# Fitting a helical minibinder to a DUF98 protein

How can a small helical protein cover greasy side chains while also satisfying the charges and backbone groups among them? Burying hydrocarbon is favorable, but a polar group stripped of water needs a new partner. This site on a DUF98 domain-containing protein from Aquificota posed both demands. Every structure and outcome described here was computed, and none was measured at the bench.

Target sequence: MGIFIEDLLNFGNLIDAELEIRLTGEELGKAYPDLNFDIRDGILRILTRKKVLFMSKSQEIRLSDADCTVRKDRETSRQWAFFKMLSRDGLEQVQKLEGFSREGEYLGIDVMKAVVLTDTYEKIPRQFRDKLLISRCKIGRDYLSVFFRFEK

The starting minibinder, 66 residues long: EDLAERVFRYVLRVIEEEGDKGSELAKELIEYAKFIYEQYKSGKMSKEDVLFQLYIVYKFFKANNQ

Predicted starting complex, target first:
Amino acid sequence: MGIFIEDLLNFGNLIDAELEIRLTGEELGKAYPDLNFDIRDGILRILTRKKVLFMSKSQEIRLSDADCTVRKDRETSRQWAFFKMLSRDGLEQVQKLEGFSREGEYLGIDVMKAVVLTDTYEKIPRQFRDKLLISRCKIGRDYLSVFFRFEK
Amino acid sequence: EDLAERVFRYVLRVIEEEGDKGSELAKELIEYAKFIYEQYKSGKMSKEDVLFQLYIVYKFFKANNQ
Repeated sequence: MGIFIEDLLNFGNLIDAELEIRLTGEELGKAYPDLNFDIRDGILRILTRKKVLFMSKSQEIRLSDADCTVRKDRETSRQWAFFKMLSRDGLEQVQKLEGFSREGEYLGIDVMKAVVLTDTYEKIPRQFRDKLLISRCKIGRDYLSVFFRFEK
Repeated sequence: EDLAERVFRYVLRVIEEEGDKGSELAKELIEYAKFIYEQYKSGKMSKEDVLFQLYIVYKFFKANNQ
């Protein structure tokens, strides 16, 4: 009897956890092959190259999850996550790319483009996928966490 | 004992107790949960996969029931 109660408590904690899909920089790069992503210690870096005369110069946008917001575009159903920019070197190029949007100090990213490529997403039965809404994002040590809830 | 079996029974109990009597949603989710659990028992679905699928069923039920 005590073992059963303990198992229910452990399962209850697991069941209450938000649905989470983790994205590595490599997985983000699969969704956006013209860019390189590095995730390290709570910072998401977008690496680009700028051609200057006869050489290439590396540029870097650094993103934090401070005051991160999420939004679903009503018309396209596209889901955006907006990350605060700590540096903007390369922003001119990136903000023009499909799947990116600038709003003030924030860079919006269509993270669902990467989420749909993950093994975890593929395991969600198709009848449930259309009801997934991003609830929040968090930049971890070496991955971006995308959390979901089901739309009513 | 078997975590997958415990989770399966818990999910069914929640849907049966909290679902509206005669609810099409509850009936469809119960039938689906039974199907994926049988896939696990027959060896066609891993323990990790059936746990994930039961978790999805549970979360969907809670979001859409009442």

Initially, the binder's third helix supplied most of the interface, while its first helix met target Phe11 and its second met target Pro125 and Phe128. Each new design was made from the best design so far.

## Y10I

Y10I, in the first helix, was predicted to be harmless but no improvement. Binder Tyr10 had rested against target Phe11; isoleucine kept that contact and also reached target Leu8. A branched aliphatic group apparently served about as well as the ring, and the starting design stayed in place.

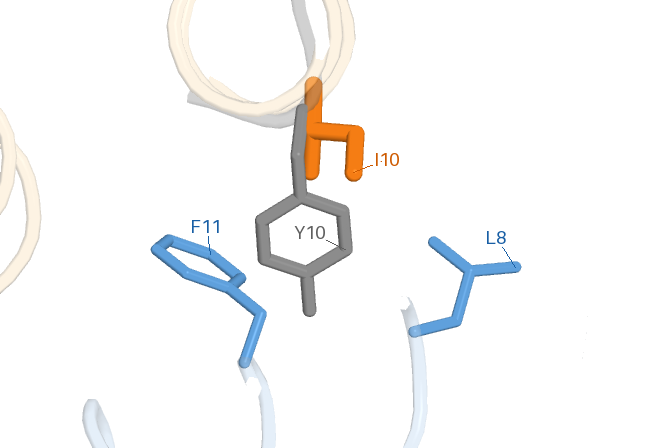
Y10I beside target Leu8 and Phe11, with the old side chain gray, the new one orange and target residues blue. Throughout, dashed lines are the polar contacts of just the one model drawn; the discussion ignores those that don't recur across predictions.

## V7A and Q66N

Together, V7A and Q66N were expected to enhance affinity. In the binder's first helix, Ala7 still touched target Phe11, as valine had. At the binder's tail, Gln66 had only grazed target Lys152, whereas the shorter Asn66 made a backbone hydrogen bond to it. Binder Val11 also gained contact with target Phe11, and binder Ile56 with target Ile124. The helices may have settled more snugly, though neither substitution could be credited alone. Both were carried forward.

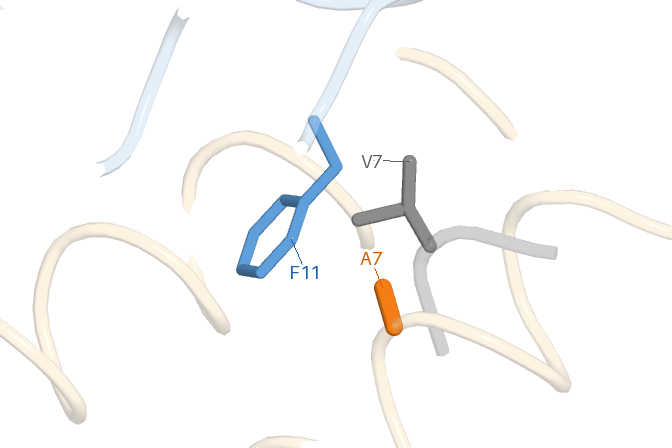
V7A beside target Phe11.

## K47R

The third-helix substitution K47R left predicted stability about the same. Neither lysine nor arginine engaged the target consistently, so exchanging these positive side chains probably mattered little. Lysine stayed.

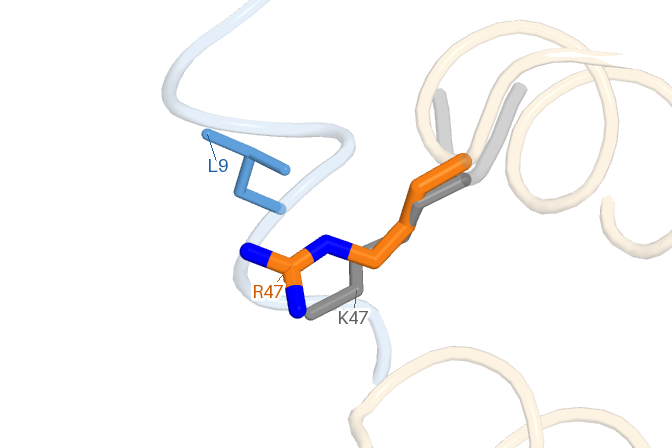
K47R with target Leu9.

## F52I

F52I was predicted to destabilize the complex severely. From the third helix, binder Phe52 had nestled among target Ile3, Leu19, Thr120, Lys123 and Ile124. With isoleucine, the binder could not be placed reliably. The smaller, branched side chain may have been unable to fill the ring's space, and the design was dropped.

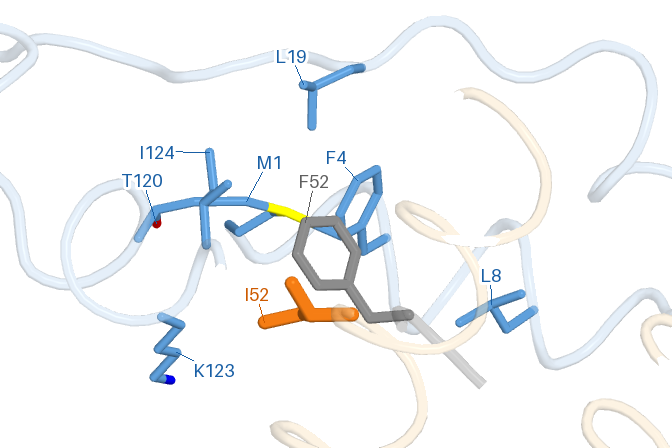
F52I among target residues including Leu19, Thr120, Lys123 and Ile124.

## F52L

In silico, F52L greatly underperformed the best design so far. Of the ring's partners, leucine retained only target Lys123. Binder Gln53 also lost target Pro125, and binder Ile56 lost target Leu19. Leucine suits helices well, so the two replacements together suggested a need for phenylalanine's size and flat shape. Binder Phe52 was retained.

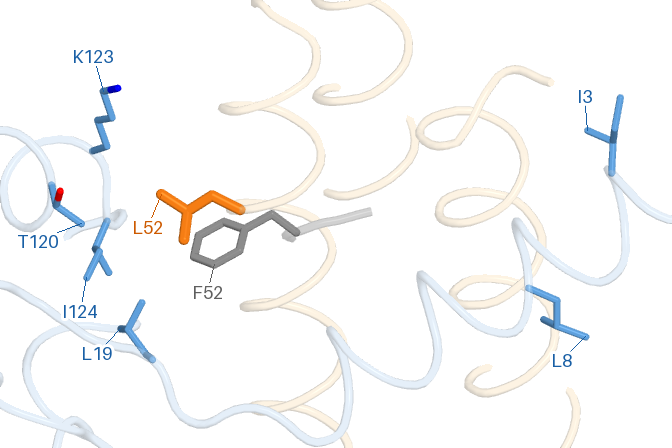
F52L among target residues including Ile3, Leu19, Lys123 and Ile124.

## Q53M and F60M

Pairing Q53M with F60M in the third helix was predicted to be very harmful. Binder Gln53 had lain against target Pro125, but methionine merely brushed target Lys123. Binder Met60 kept the ring's contacts with target Phe128, Lys131 and Phe150, while binder Glu48 lost target Ile5. Losing either a polar amide or a rigid ring could have mattered, and neither substitution was kept.

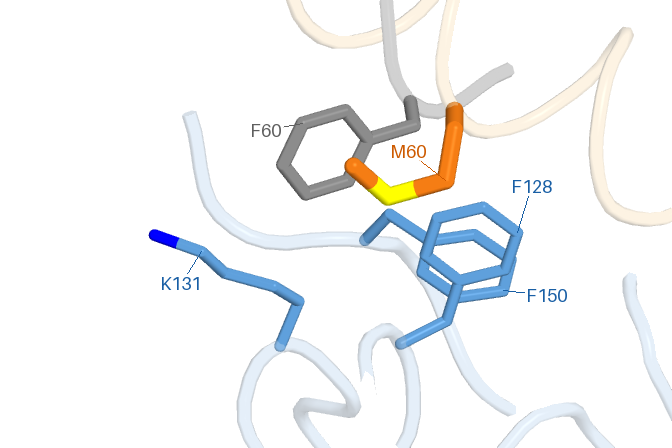
F60M beside target Phe128, Lys131 and Phe150.

## L54K

A large reduction in affinity was expected from L54K. On the third helix, binder Leu54 had touched target Phe11, whereas lysine found no lasting partner. Binder Glu48, Asp49 and Ile56 also lost their packing against target Ile5, Lys123 and Ile124, respectively. A charge was probably ill suited to this greasy spot, and leucine stayed.

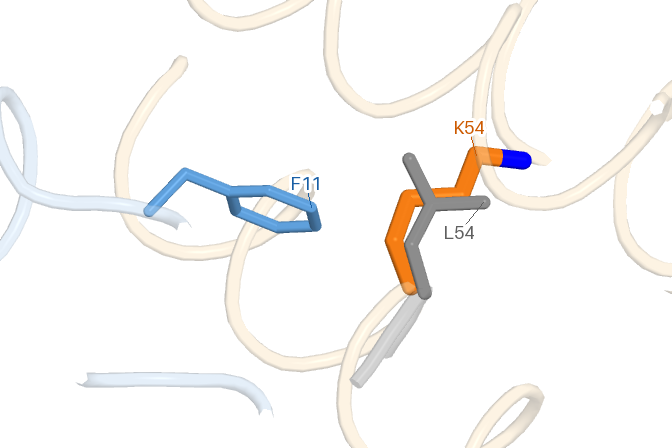
L54K beside target Phe11.

## L3R and K59I

The design with L3R and K59I underperformed by a wide margin in silico. In the binder's first helix, Arg3 gave up leucine's contact with target Leu9. In the third, Ile59 still met target Phe150 but could not reproduce lysine's hydrogen bonds to the backbone of target Ile15 and Ala17.

The binder shifted: its Tyr55 gained a hydrogen bond to the backbone of target Glu18 and its Tyr58 reached target Leu14, but its first helix lost contacts with target Phe11 and Ile15. Either substitution might have been responsible, and both were discarded.

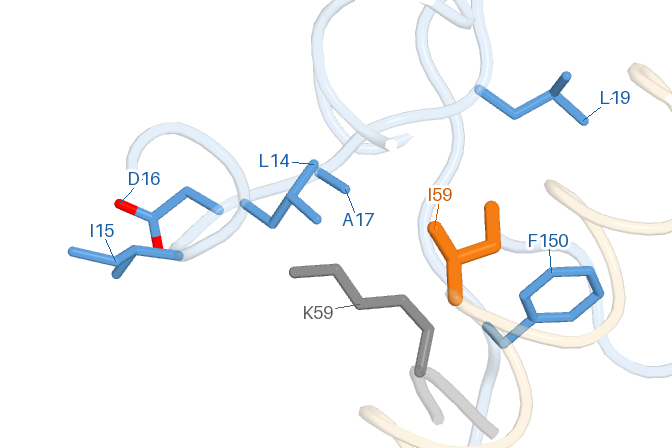
K59I near target residues including Ile15, Ala17 and Phe150.

## Y10F and F60W

Y10F combined with F60W was predicted to be harmful. Binder position 10 still touched target Phe11 and Ile15, and position 60 still touched target Phe128, Lys131 and Phe150. However, binder Asp49 lost its packing against target Lys123, and binder Ile56 lost target Leu19 and Ile124. The bulkier tryptophan may have nudged the third helix outward, although its effect was not isolated. Neither substitution went forward.

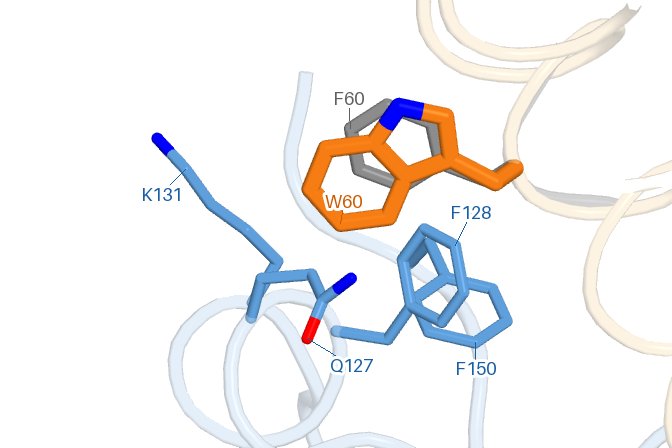
F60W with target Gln127, Phe128, Lys131 and Phe150.

## S23D

S23D was predicted to be harmless, without offering a gain. This binder loop position had no persistent target contact as serine or aspartate, so the added charge probably faced water. Serine was kept.

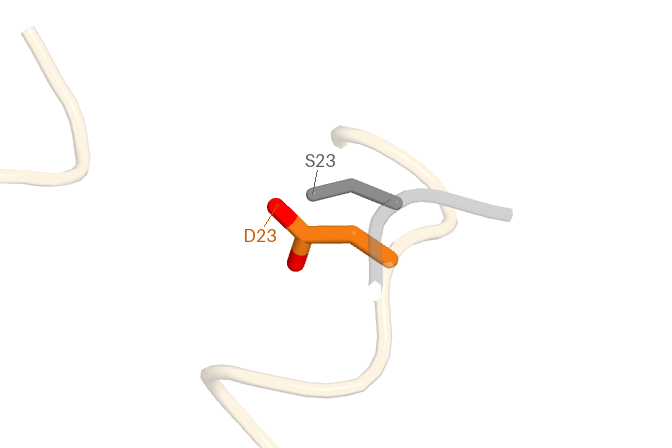
S23D, with no target residue near enough to be drawn.

## Y32F and Q53L

Strong destabilization was predicted for Y32F with Q53L. Binder Tyr32, on the second helix, had covered target Pro125 and Phe128, and binder Gln53 had shared that proline. No dependable bound arrangement emerged afterward, so contacts could not apportion the blame. The pair was set aside.

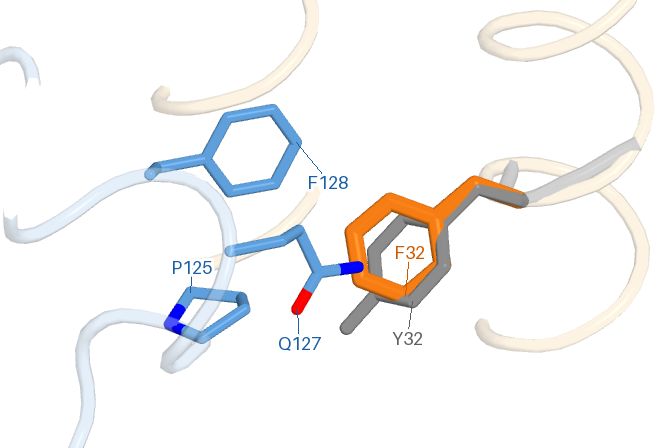
Y32F laid onto the earlier design's pose, beside target Pro125, Gln127 and Phe128.

## Y32F

Alone, Y32F outperformed the best design so far in silico and was carried forward. Binder Phe32 met target Pro125 and Phe128 just as tyrosine had, so the contacts did not explain the gain; perhaps this nonpolar patch preferred a ring without a hydroxyl. Since the preceding design differed only by Q53L, that substitution accounted for its large predicted loss.

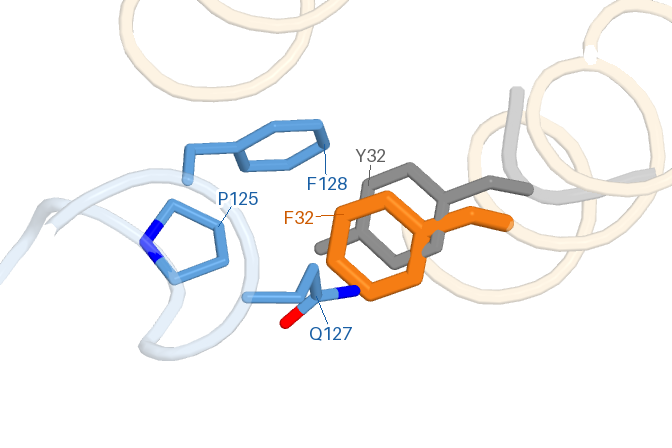
Y32F beside target Pro125, Gln127 and Phe128.

## F32V and Q53S

F32V and Q53S together were expected to reduce affinity sharply. Binder Val32 kept target Phe128 but lost Pro125. Binder Gln53 had hydrogen-bonded to the backbone of target Lys123 and leaned on target Pro125, while serine scarcely reached either. Binder Ile56 picked up the proline, but binder Ala63 lost target Phe150. Shortening the side chains plausibly left gaps, though their separate effects were unknown. Both substitutions were dropped.

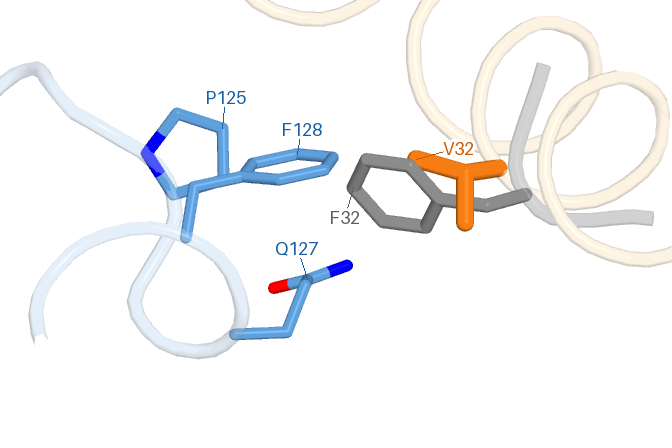
F32V beside target Pro125, Gln127 and Phe128.

## K47Q

K47Q made little difference to expected affinity and was not adopted. Glutamine, like lysine, formed no regular target contact. Taken with the arginine design, this suggested that a positive charge at binder position 47 was dispensable.

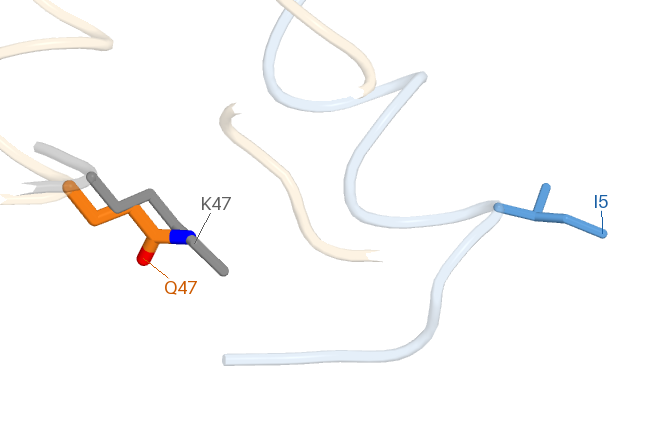
K47Q with target Ile5.

## Y55D

Y55D was predicted to be highly harmful. On the third helix, binder Tyr55 had pressed against target Leu14, Ile15 and Leu19 while hydrogen-bonding to the backbone of target Ala17 and Leu19. Aspartate only skimmed target Leu14. The binder moved, and its first helix lost contacts with target Phe11 and Ile15. A short carboxylate apparently could not replace a large ring with a polar tip, so tyrosine stayed.

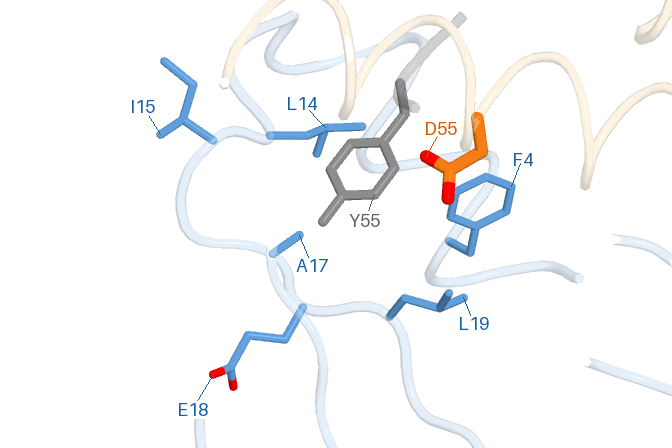
Y55D among target residues including Leu14, Ile15, Ala17 and Leu19.

## L29Q

With L29Q, the complex was predicted to be much less stable. Binder Leu29 had reached target Phe128 from the second helix, but glutamine held no consistent contact. Binder Tyr10 also lost target Phe11, and binder Ala63 lost target Phe150. The polar amide was probably a poor cover for the target's ring, and leucine remained.

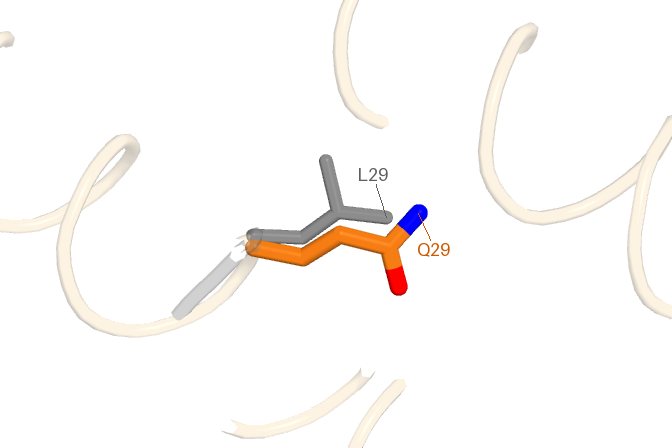
L29Q, with the old binder laid onto the new pose and no target residue close enough to be drawn.

## D49L

D49L was expected to reduce affinity greatly. On the third helix, binder Asp49 had lain against target Lys123 and formed a salt bridge with it. The leucine design had no trustworthy placement on the target, plausibly because that charge pairing had helped to orient the helix. Aspartate was retained.

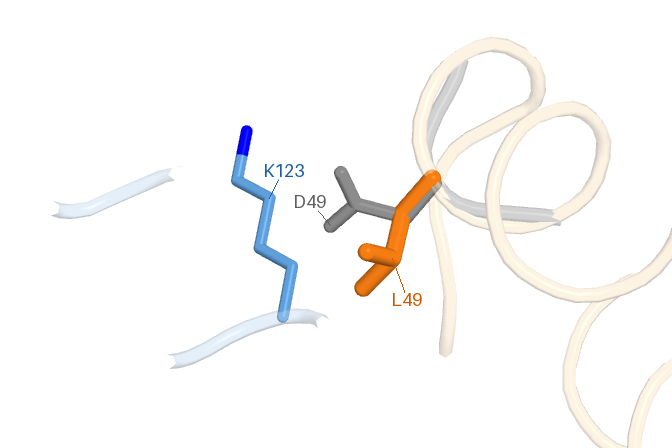
D49L laid onto the earlier design's pose, beside target Lys123.

## N64Q

N64Q was predicted to stabilize the complex. Near the end of the third helix, binder Asn64 had touched target Lys152. Glutamine preserved this and added a hydrogen bond to the backbone of target Glu151, probably because its extra methylene brought the amide within reach. The substitution was carried forward.

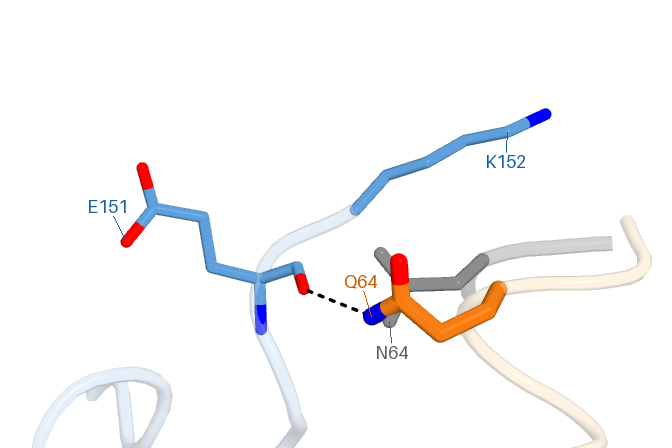
N64Q beside target Glu151 and Lys152.

## I56A

The I56A design underperformed severely in silico. Midway along the third helix, binder Ile56 had bridged target Leu19, Ile124, Phe128 and Phe150. With alanine, the bound position became uncertain. A lone methyl group would likely leave a cavity among those hydrophobic residues, and isoleucine stayed.

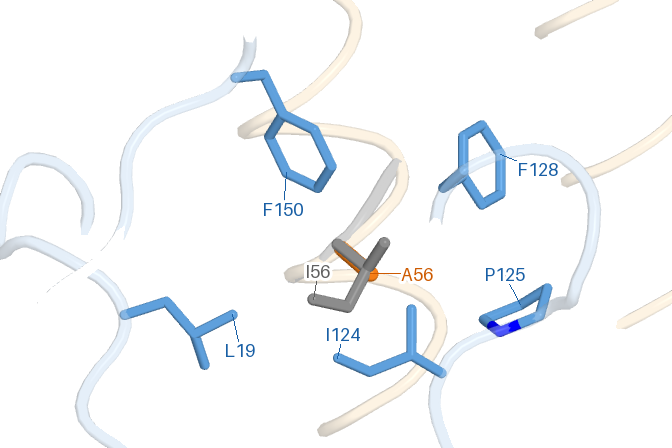
I56A laid onto the earlier design's pose, among target Leu19, Ile124, Pro125, Phe128 and Phe150.

## V7A, Y32F, N64Q and Q66N together

The best design overall carried these four substitutions. It far outperformed the starting design in silico, and its interface was predicted with confidence.

Final sequence: EDLAERAFRYVLRVIEEEGDKGSELAKELIEFAKFIYEQYKSGKMSKEDVLFQLYIVYKFFKAQNN

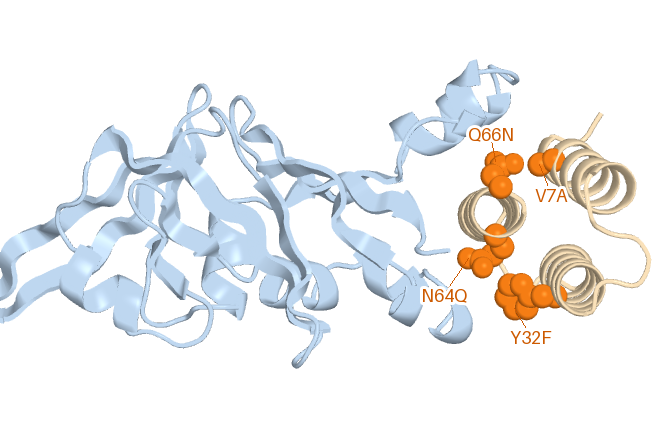
The whole final complex, with the target pale blue, the binder pale orange and side chains that differ from the start as orange spheres.

## What this target wanted from a binder

The predictions favored a hydrophobic center on the binder's third helix: an aromatic ring at position 52 against target Leu19 and Ile124, and a substantial aliphatic side chain at 56 reaching target Phe128 and Phe150. Around it, they favored leucine at binder positions 29 and 54 and phenylalanine at 32. Binder Phe60 also belonged to this surface, though it was only ever changed alongside another residue.

Favored polar side chains had specific partners. Binder Asp49 paired with target Lys123, while binder Gln53, Tyr55, Lys59 and Gln64 reached the target's backbone, although the lysine's contribution was never isolated. Binder Ala7 and Asn66 were favored as a pair, and binder positions 10, 23 and 47 tolerated the single substitutions tried.

The predictions argued against shrinking the central side chains, putting charges or amides where leucines met the target's rings, and replacing a partnered polar group with hydrocarbon.